Client: What surface does the binder cover? The target is a death domain-containing protein from the sponge Amphimedon queenslandica.

Target sequence: MAAITTKSQKLDIKDLCEILDLLKRHGYSGTSYYDLGLYLGLFPGTLDVIKDNNKGDVSSGLRECLKAWLQQSDDAKSVGLPSYYSLIQALRKMGENAVADGIDRQ

Starting binder, a 71-residue minibinder: MSEEERRREKRIRKLRRFMKIYVGWIRRGIREIREEGDKMSEEELRFEIGQIKSFTRMYASAAEAVKRELQ

Predicted complex (target, then binder):
Amino acid sequence: MAAITTKSQKLDIKDLCEILDLLKRHGYSGTSYYDLGLYLGLFPGTLDVIKDNNKGDVSSGLRECLKAWLQQSDDAKSVGLPSYYSLIQALRKMGENAVADGIDRQ
Amino acid sequence: MSEEERRREKRIRKLRRFMKIYVGWIRRGIREIREEGDKMSEEELRFEIGQIKSFTRMYASAAEAVKRELQ
Repeated sequence: MAAITTKSQKLDIKDLCEILDLLKRHGYSGTSYYDLGLYLGLFPGTLDVIKDNNKGDVSSGLRECLKAWLQQSDDAKSVGLPSYYSLIQALRKMGENAVADGIDRQ
Repeated sequence: MSEEERRREKRIRKLRRFMKIYVGWIRRGIREIREEGDKMSEEELRFEIGQIKSFTRMYASAAEAVKRELQ
């Protein structure tokens, strides 16, 4: 009951570590973080900078992508305020259904 | 062809690639609302509409950028 209502609750930068832990626990490799960012409302320009600054380090790129999303960069606010619901839906649209299902069951 | 023309063509190819991606994602969002909208919660519907709006803005921005590059 309480877990379902928390998924719509707004997330911010303080939640970054928990989000990363949940993604890792449920098998998200992070290699597709660029597309994840797009589905969360981030612009290609933002994601290109993150990718260039974190070449060869997928974990750092994912962290910076989620950080930008949690800070409501670009269109992230317009797509929907950051929440576990938004993250789960973005993951499903990318075809990461097992990851999304895992986080959704928490 | 000049180096500047080569870089311009590269920018246009990237923009057109993203325009194609955005169209695909917009079409999927519209299909999901059309086929499942009566079963969606208010939150699910808001998220799908929000994504469609965002991808449409991104498409329009990319299209304008292509137009400027071709002038």

Consultant: It lays two helices across a mostly helical face. The target offers a hydrophobic stretch at Leu38, Tyr39, Phe43 and Pro44, another around Val79 and Tyr85, and charged residues including Asp35, Asp48, Asp75 and Lys93. The structures and binding outcomes here all come from computer predictions, not measurements.

Client: Give me a call on glutamate in place of the binder's Arg11 together with methionine in place of Ser61: keep, cut, or indifferent?

Consultant: Keep; predicted binding improves greatly, and this becomes the current lead. Position 11, in the first helix, has no lasting target contact either way. Ser61, in the second, has none either, but methionine reaches the target's Phe43, as the binder's Arg57 now does too. Covering that aromatic ring plausibly helps, though the two changes cannot be credited separately.

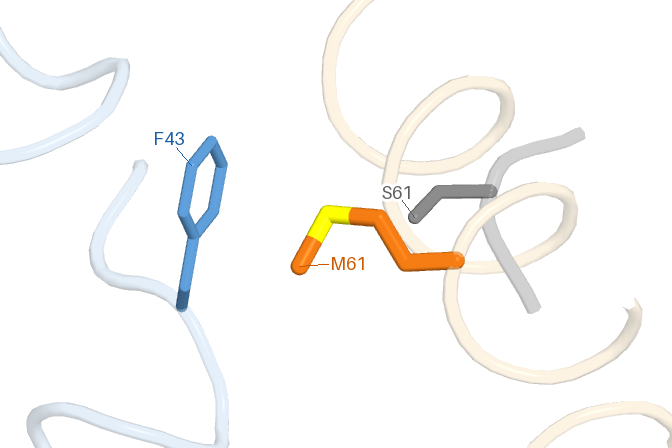
Methionine in place of Ser61 by the target's Phe43, with the old side chain gray, the new one orange and target residues blue. These views use one predicted model apiece and draw its polar contacts as dashes; the discussion ignores those that don't recur across predictions.

Client: What would you expect alanine in place of Glu32 to do to binding strength, if anything?

Consultant: Probably nothing, so the current lead stays. Glu32, in the binder's first helix, forms a salt bridge with the target's Lys93, and alanine gives it up. The bridge seems dispensable, perhaps because the binder's Glu48 also pairs with that lysine.

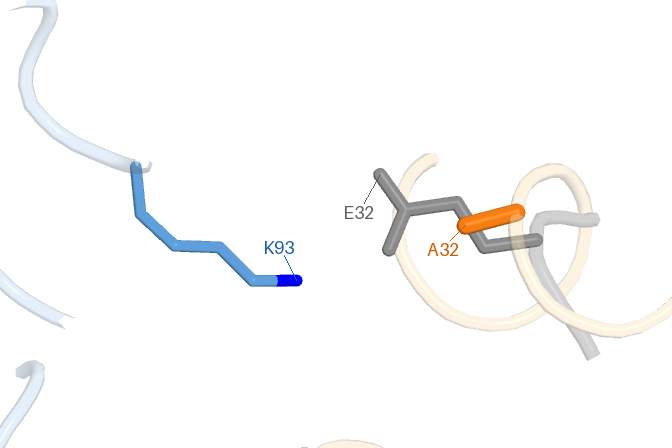
Alanine in place of Glu32, with the target's Lys93.

Client: Does aspartate in place of Glu32, with lysine in place of Gly50, leave the target bound more firmly than the current lead does?

Consultant: No, far less firmly in the prediction, so both are dropped. Aspartate retains the bridge to Lys93. Lysine, in the second helix, only grazes the target's Ser78 and Val79, as glycine does. Elsewhere, the binder's Glu43 and Ser54 lose their packing against the target's Tyr85 and Asp75. Since position 32 tolerates alanine, I suspect the long lysine disturbs the helix's seating, but it is not tested alone.

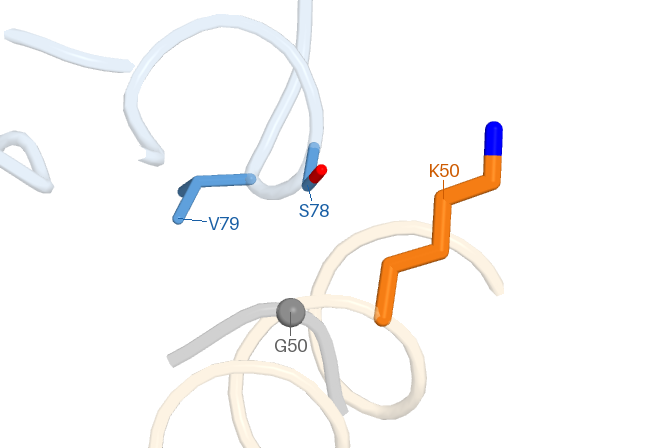
Lysine in place of Gly50, with the target's Ser78 and Val79.

Client: Keep, cut, or indifferent on glutamate in place of Arg28?

Consultant: Indifferent; predicted binding is flat, and arginine stays. From the first helix it hydrogen-bonds to the target's Tyr39 but brings its positive charge close to Lys93. Glutamate makes no stable contact, so losing the bond and relieving the repulsion may cancel out.

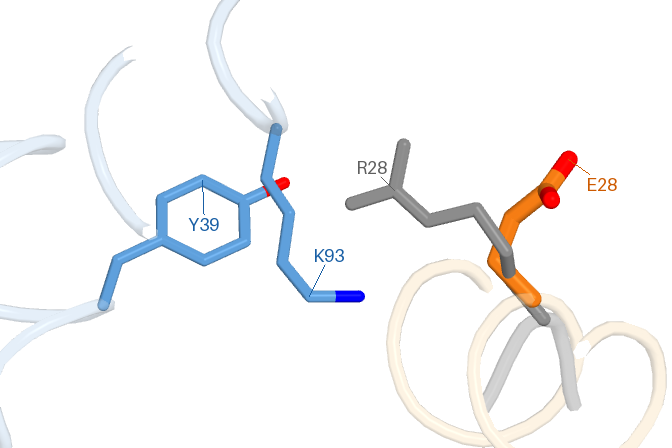
Glutamate in place of Arg28, with the target's Tyr39 and Lys93.

Client: What should methionine in place of Glu44 and leucine in place of Gly50 do to binding?

Consultant: Probably weaken it greatly, so neither is kept. Glu44, in the binder's second helix, rests against the target's Tyr85, while Gly50 skims Ser78 and Val79. The variant cannot be placed reliably on the target, so its contacts are unknown. Another large residue at 50 accompanying a steep drop suggests little room there, though methionine may contribute.

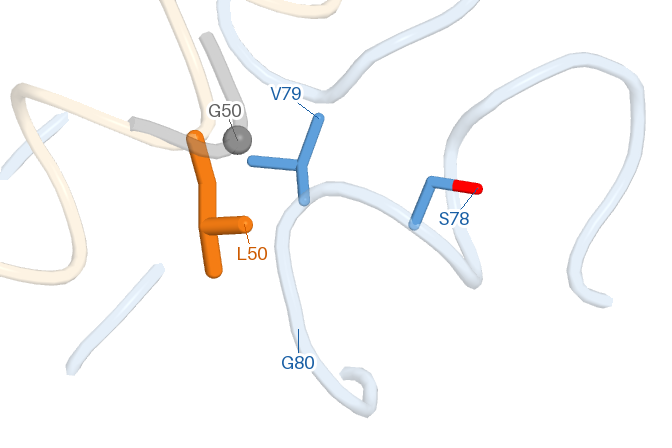
Leucine in place of Gly50, with the target's Ser78, Val79 and Gly80.

Client: Is the target held more firmly with tyrosine in place of Trp25 and leucine in place of Phe55?

Consultant: No, it is predicted to be held far less firmly, and the current lead stands. Trp25, in the first helix, lies against the target's Leu38 and Tyr39 and hydrogen-bonds to the latter. Phe55 meets Tyr39 from the second helix. Shrinking both may leave this patch poorly covered, but no trustworthy arrangement emerges to show which change matters.

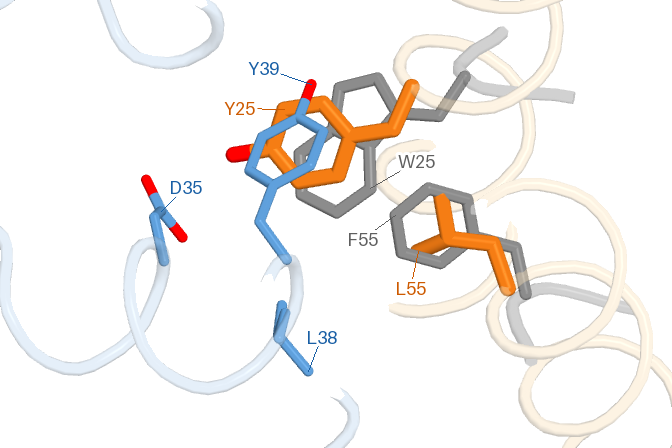
Tyrosine in place of Trp25 and leucine in place of Phe55, with the target's Asp35, Leu38 and Tyr39.

Client: Your call on arginine in place of Glu44?

Consultant: Keep; predicted binding improves, making this the current lead. Glutamate leans on the target's Tyr85, whereas arginine only brushes Tyr85 and Gln89. The contacts do not explain the gain. Reversing the charge may suit the surroundings, but no new salt bridge appears.

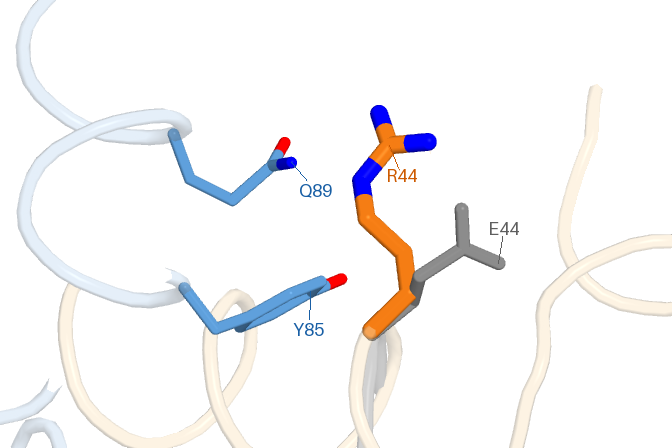
Arginine in place of Glu44, with the target's Tyr85 and Gln89.

Client: What do you expect from arginine in place of Trp25?

Consultant: Probably stronger binding, and it carries forward. Arginine preserves tryptophan's packing and hydrogen bond with the target's Tyr39 and adds a salt bridge to Asp35. It leaves Leu38, which the binder's Phe55 now covers, while Arg57 slips off Phe43. Arginine likely suits this spot because its stem can lie along a ring while its charged tip reaches an acid.

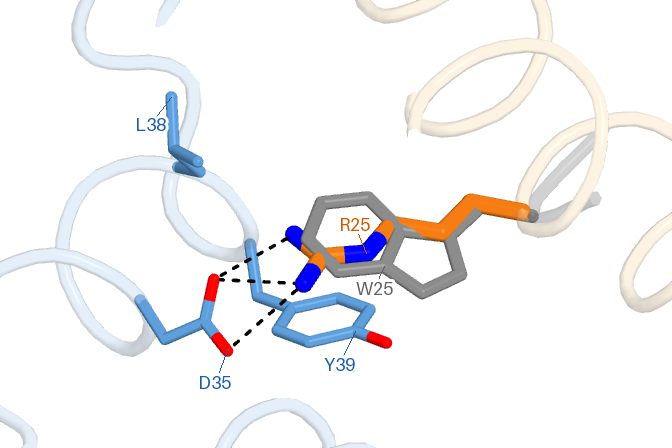
Arginine in place of Trp25, with the target's Asp35, Leu38 and Tyr39.

Client: Would methionine in place of Phe55 give a firmer hold than the current lead?

Consultant: No, a far weaker one in the model, so phenylalanine stays. Its ring sits against the target's Leu38 and Tyr39, which methionine scarcely reaches. The binder's Met58 also loses Leu38, and Arg28 loses its hydrogen bond to the backbone of Lys93. Hydrophobicity alone seems insufficient; the broad, rigid ring probably fills this space and supports its neighbours.

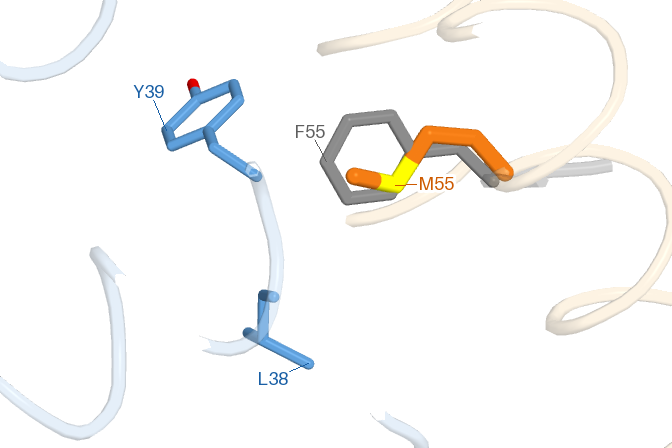
Methionine in place of Phe55, with the target's Leu38 and Tyr39.

Client: Tryptophan in place of Glu32: keep, cut, or indifferent?

Consultant: Indifferent; computed binding is about level, so glutamate remains. Tryptophan forfeits the bridge to the target's Lys93 and finds no lasting partner. The binder's Arg28 also leaves Lys93, while Gln51 gains packing with Tyr39 and Arg57 with Phe43. With small and large replacements both tolerated, position 32 looks peripheral.

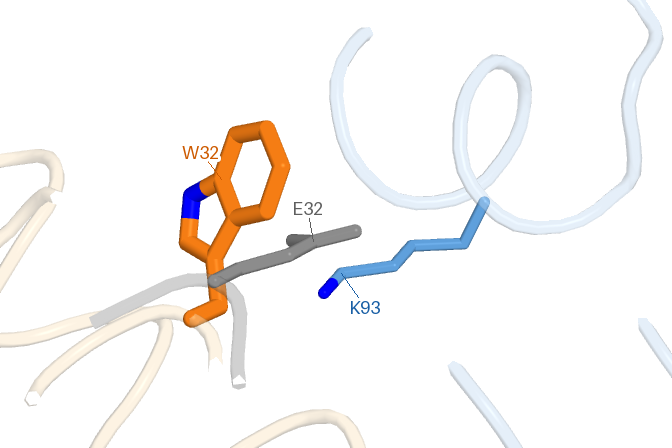
Tryptophan in place of Glu32, with the target's Lys93.

Client: How would glutamine in place of Arg28, plus leucine in place of Arg44, affect binding strength?

Consultant: Probably weaken it, so both arginines stay. Glutamine loses Arg28's packing and hydrogen bond with the target's Lys93. Leucine retains the backbone hydrogen bond that position 44 makes to Tyr85 in the current lead, and adds contact with Gln89. The earlier tolerance at 28 points toward the loss of Arg44, but that was in a different background, so either could be responsible.

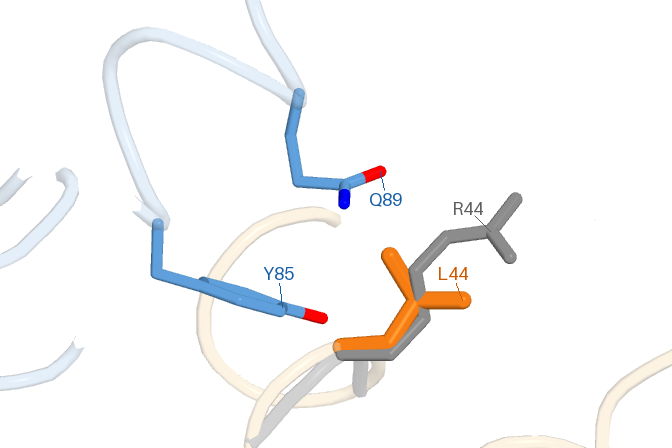
Leucine in place of Arg44, with the target's Tyr85 and Gln89.

Client: Does asparagine in place of Phe55, with tyrosine in place of Arg57, bind the target more firmly?

Consultant: No, the prediction is far less firmly, and both are discarded. Small, polar asparagine replaces the ring covering the target's Leu38 and Tyr39. Tyrosine removes a second-helix arginine that forms a salt bridge with Asp75 and hydrogen-bonds to Ser78. The model finds no dependable binding position. Losing Phe55 could be enough, judging by methionine there, so Arg57's share is unclear.

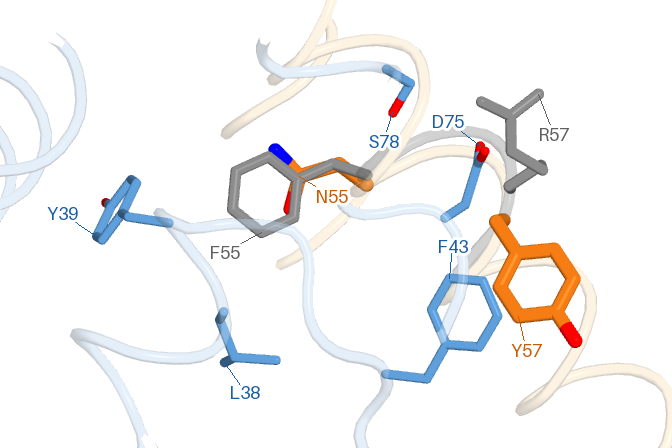
Tyrosine in place of Arg57 and asparagine in place of Phe55, with the target's Leu38, Tyr39, Phe43, Asp75 and Ser78.

Client: What is your call on isoleucine in place of Met58?

Consultant: Cut; predicted binding worsens sharply. From the second helix, methionine spans the target's Leu38, Phe43 and Pro44. Isoleucine holds Phe43 and Pro44 but misses Leu38, and the binder's Arg25 loses its grip on Tyr39. A shorter side chain that branches near the backbone probably cannot follow this surface as flexible methionine does.

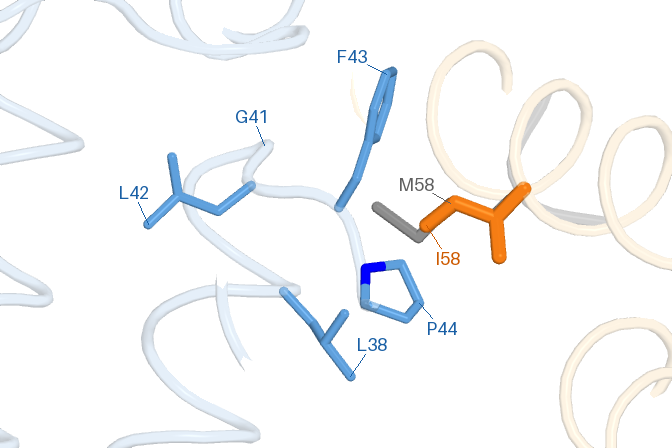
Isoleucine in place of Met58, with the target's Leu38, Gly41, Leu42, Phe43 and Pro44.

Client: What would phenylalanine in place of Tyr22 and glutamine in place of Met61 do to binding, if anything?

Consultant: Probably strengthen it, and the pair joins the current lead. Tyr22, in the binder's first helix, makes only glancing contact with the target's Pro44; phenylalanine settles against both Leu38 and Pro44. Glutamine lies against Phe43, as methionine does. Shedding the hydroxyl may let the ring sit deeper in the hydrophobic patch, though neither change is isolated.

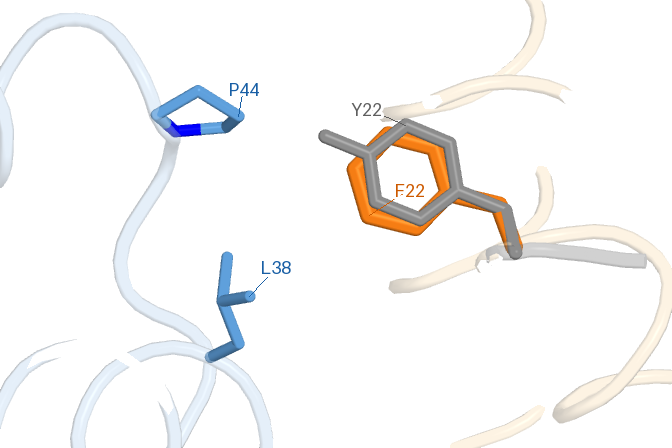
Phenylalanine in place of Tyr22, with the target's Leu38 and Pro44.

Client: Is the hold any firmer with leucine in place of Gln51?

Consultant: No, it is modelled as less firm, so glutamine stays. Gln51, in the second helix, hydrogen-bonds to the backbone of the target's Tyr39 and contacts Val79. Leucine nestles among Tyr39, Val79 and Lys93 but cannot make that bond, and the binder's Ser54 loses its hydrogen bond to Asp75. Extra hydrophobic contact apparently does not repay those polar links.

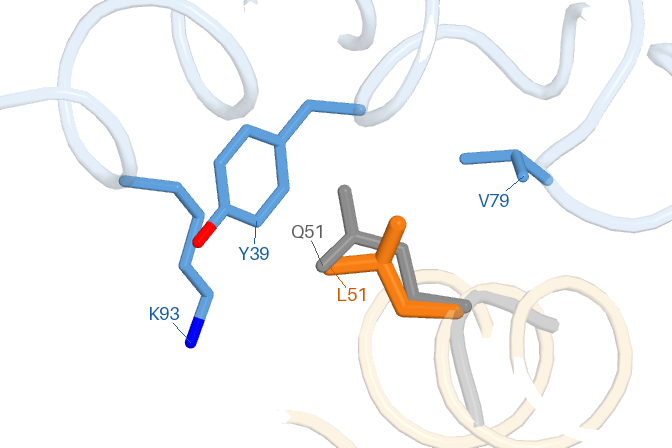
Leucine in place of Gln51, with the target's Tyr39, Val79 and Lys93.

Client: Keep or cut aspartate in place of Gln51 with phenylalanine in place of Gln61, or are you indifferent?

Consultant: Cut; predicted binding falls steeply. Phenylalanine maintains contact with the target's Phe43, but aspartate hardly reaches Tyr39, Val79 or Lys93, and the backbone hydrogen bond is gone. The binder's Arg25 and Ser54 also lose their bonds to Tyr39 and Asp75. As with leucine, this suggests position 51 needs glutamine's reach and hydrogen-bond donor, although the change at 61 may add to the loss.

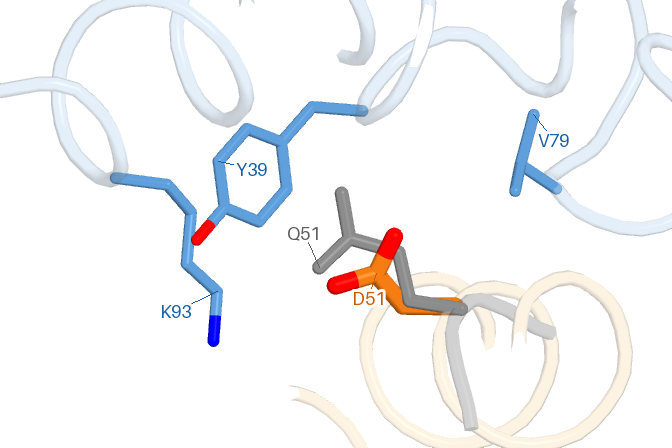
Aspartate in place of Gln51, with the target's Tyr39, Val79 and Lys93.

Client: What would you expect of lysine in place of Glu43 and tryptophan in place of Arg44?

Consultant: Probably much weaker binding, so neither is adopted. In the binder's second helix, Glu43 hydrogen-bonds to the target's Ser8 and rests on Tyr85, while Arg44 makes its backbone bond to Tyr85. Reversing one charge and adding a bulky ring next door may unseat this end, but the variant's placement is too uncertain to tell.

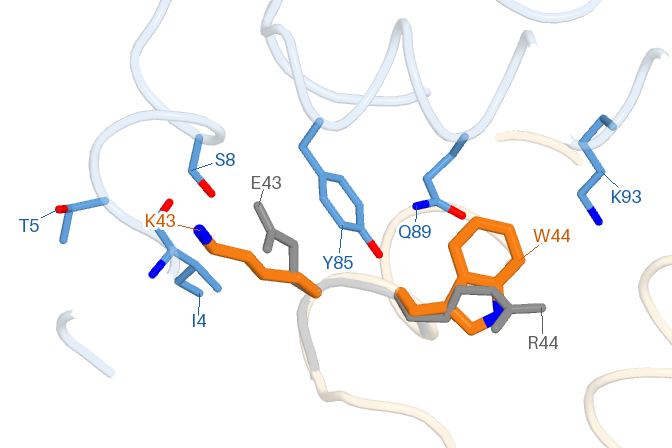
Tryptophan in place of Arg44 and lysine in place of Glu43, overlaid on the earlier design's pose, with the target's Ile4, Thr5, Ser8, Tyr85, Gln89 and Lys93.

Client: Which design comes out best overall?

Consultant: The one carrying Glu11, Phe22, Arg25, Arg44 and Gln61. It has a confidently modelled interface and is predicted to bind far better than the start.

Final binder: MSEEERRREKEIRKLRRFMKIFVGRIRRGIREIREEGDKMSEERLRFEIGQIKSFTRMYAQAAEAVKRELQ

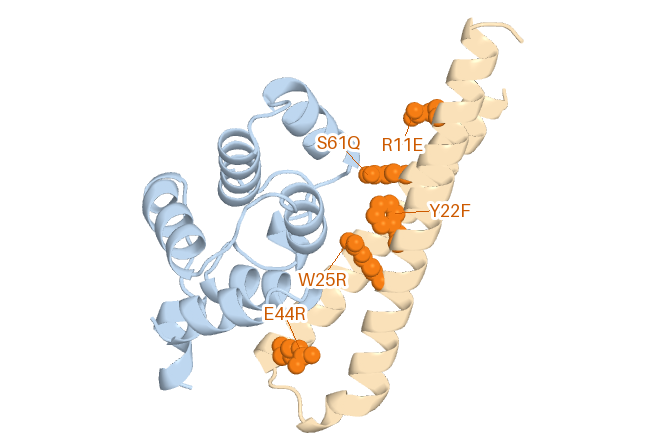
The whole final complex, with the target pale blue, the binder pale orange and side chains that differ from the start as orange spheres.

Client: So what does this target want from a binder?

Consultant: The predictions favor close coverage of its Leu38, Tyr39, Phe43 and Pro44, using the binder's aromatic Phe55 and flexible Met58. Phe22 and a side chain long enough to reach the target's Phe43 from position 61 fit that picture, though both come from paired changes.

Among polar binder residues, they favor Arg25 to link the target's Asp35 and Tyr39, Gln51 to bond with Tyr39's backbone, and Arg44 near Tyr85, for reasons the contacts leave open. The binder's Lys14, Phe18, Phe47, Glu48 and Ser54 also make contacts but are never varied, and Glu43 and Arg57 are never varied alone. Position 32 is permissive, and 28 may be.

The predictions argue against giving up the ring at 55, isoleucine at 58, or losing the hydrogen bond at 51. More tentatively, they argue against bulk at 50 and hydrophobic replacements at 44.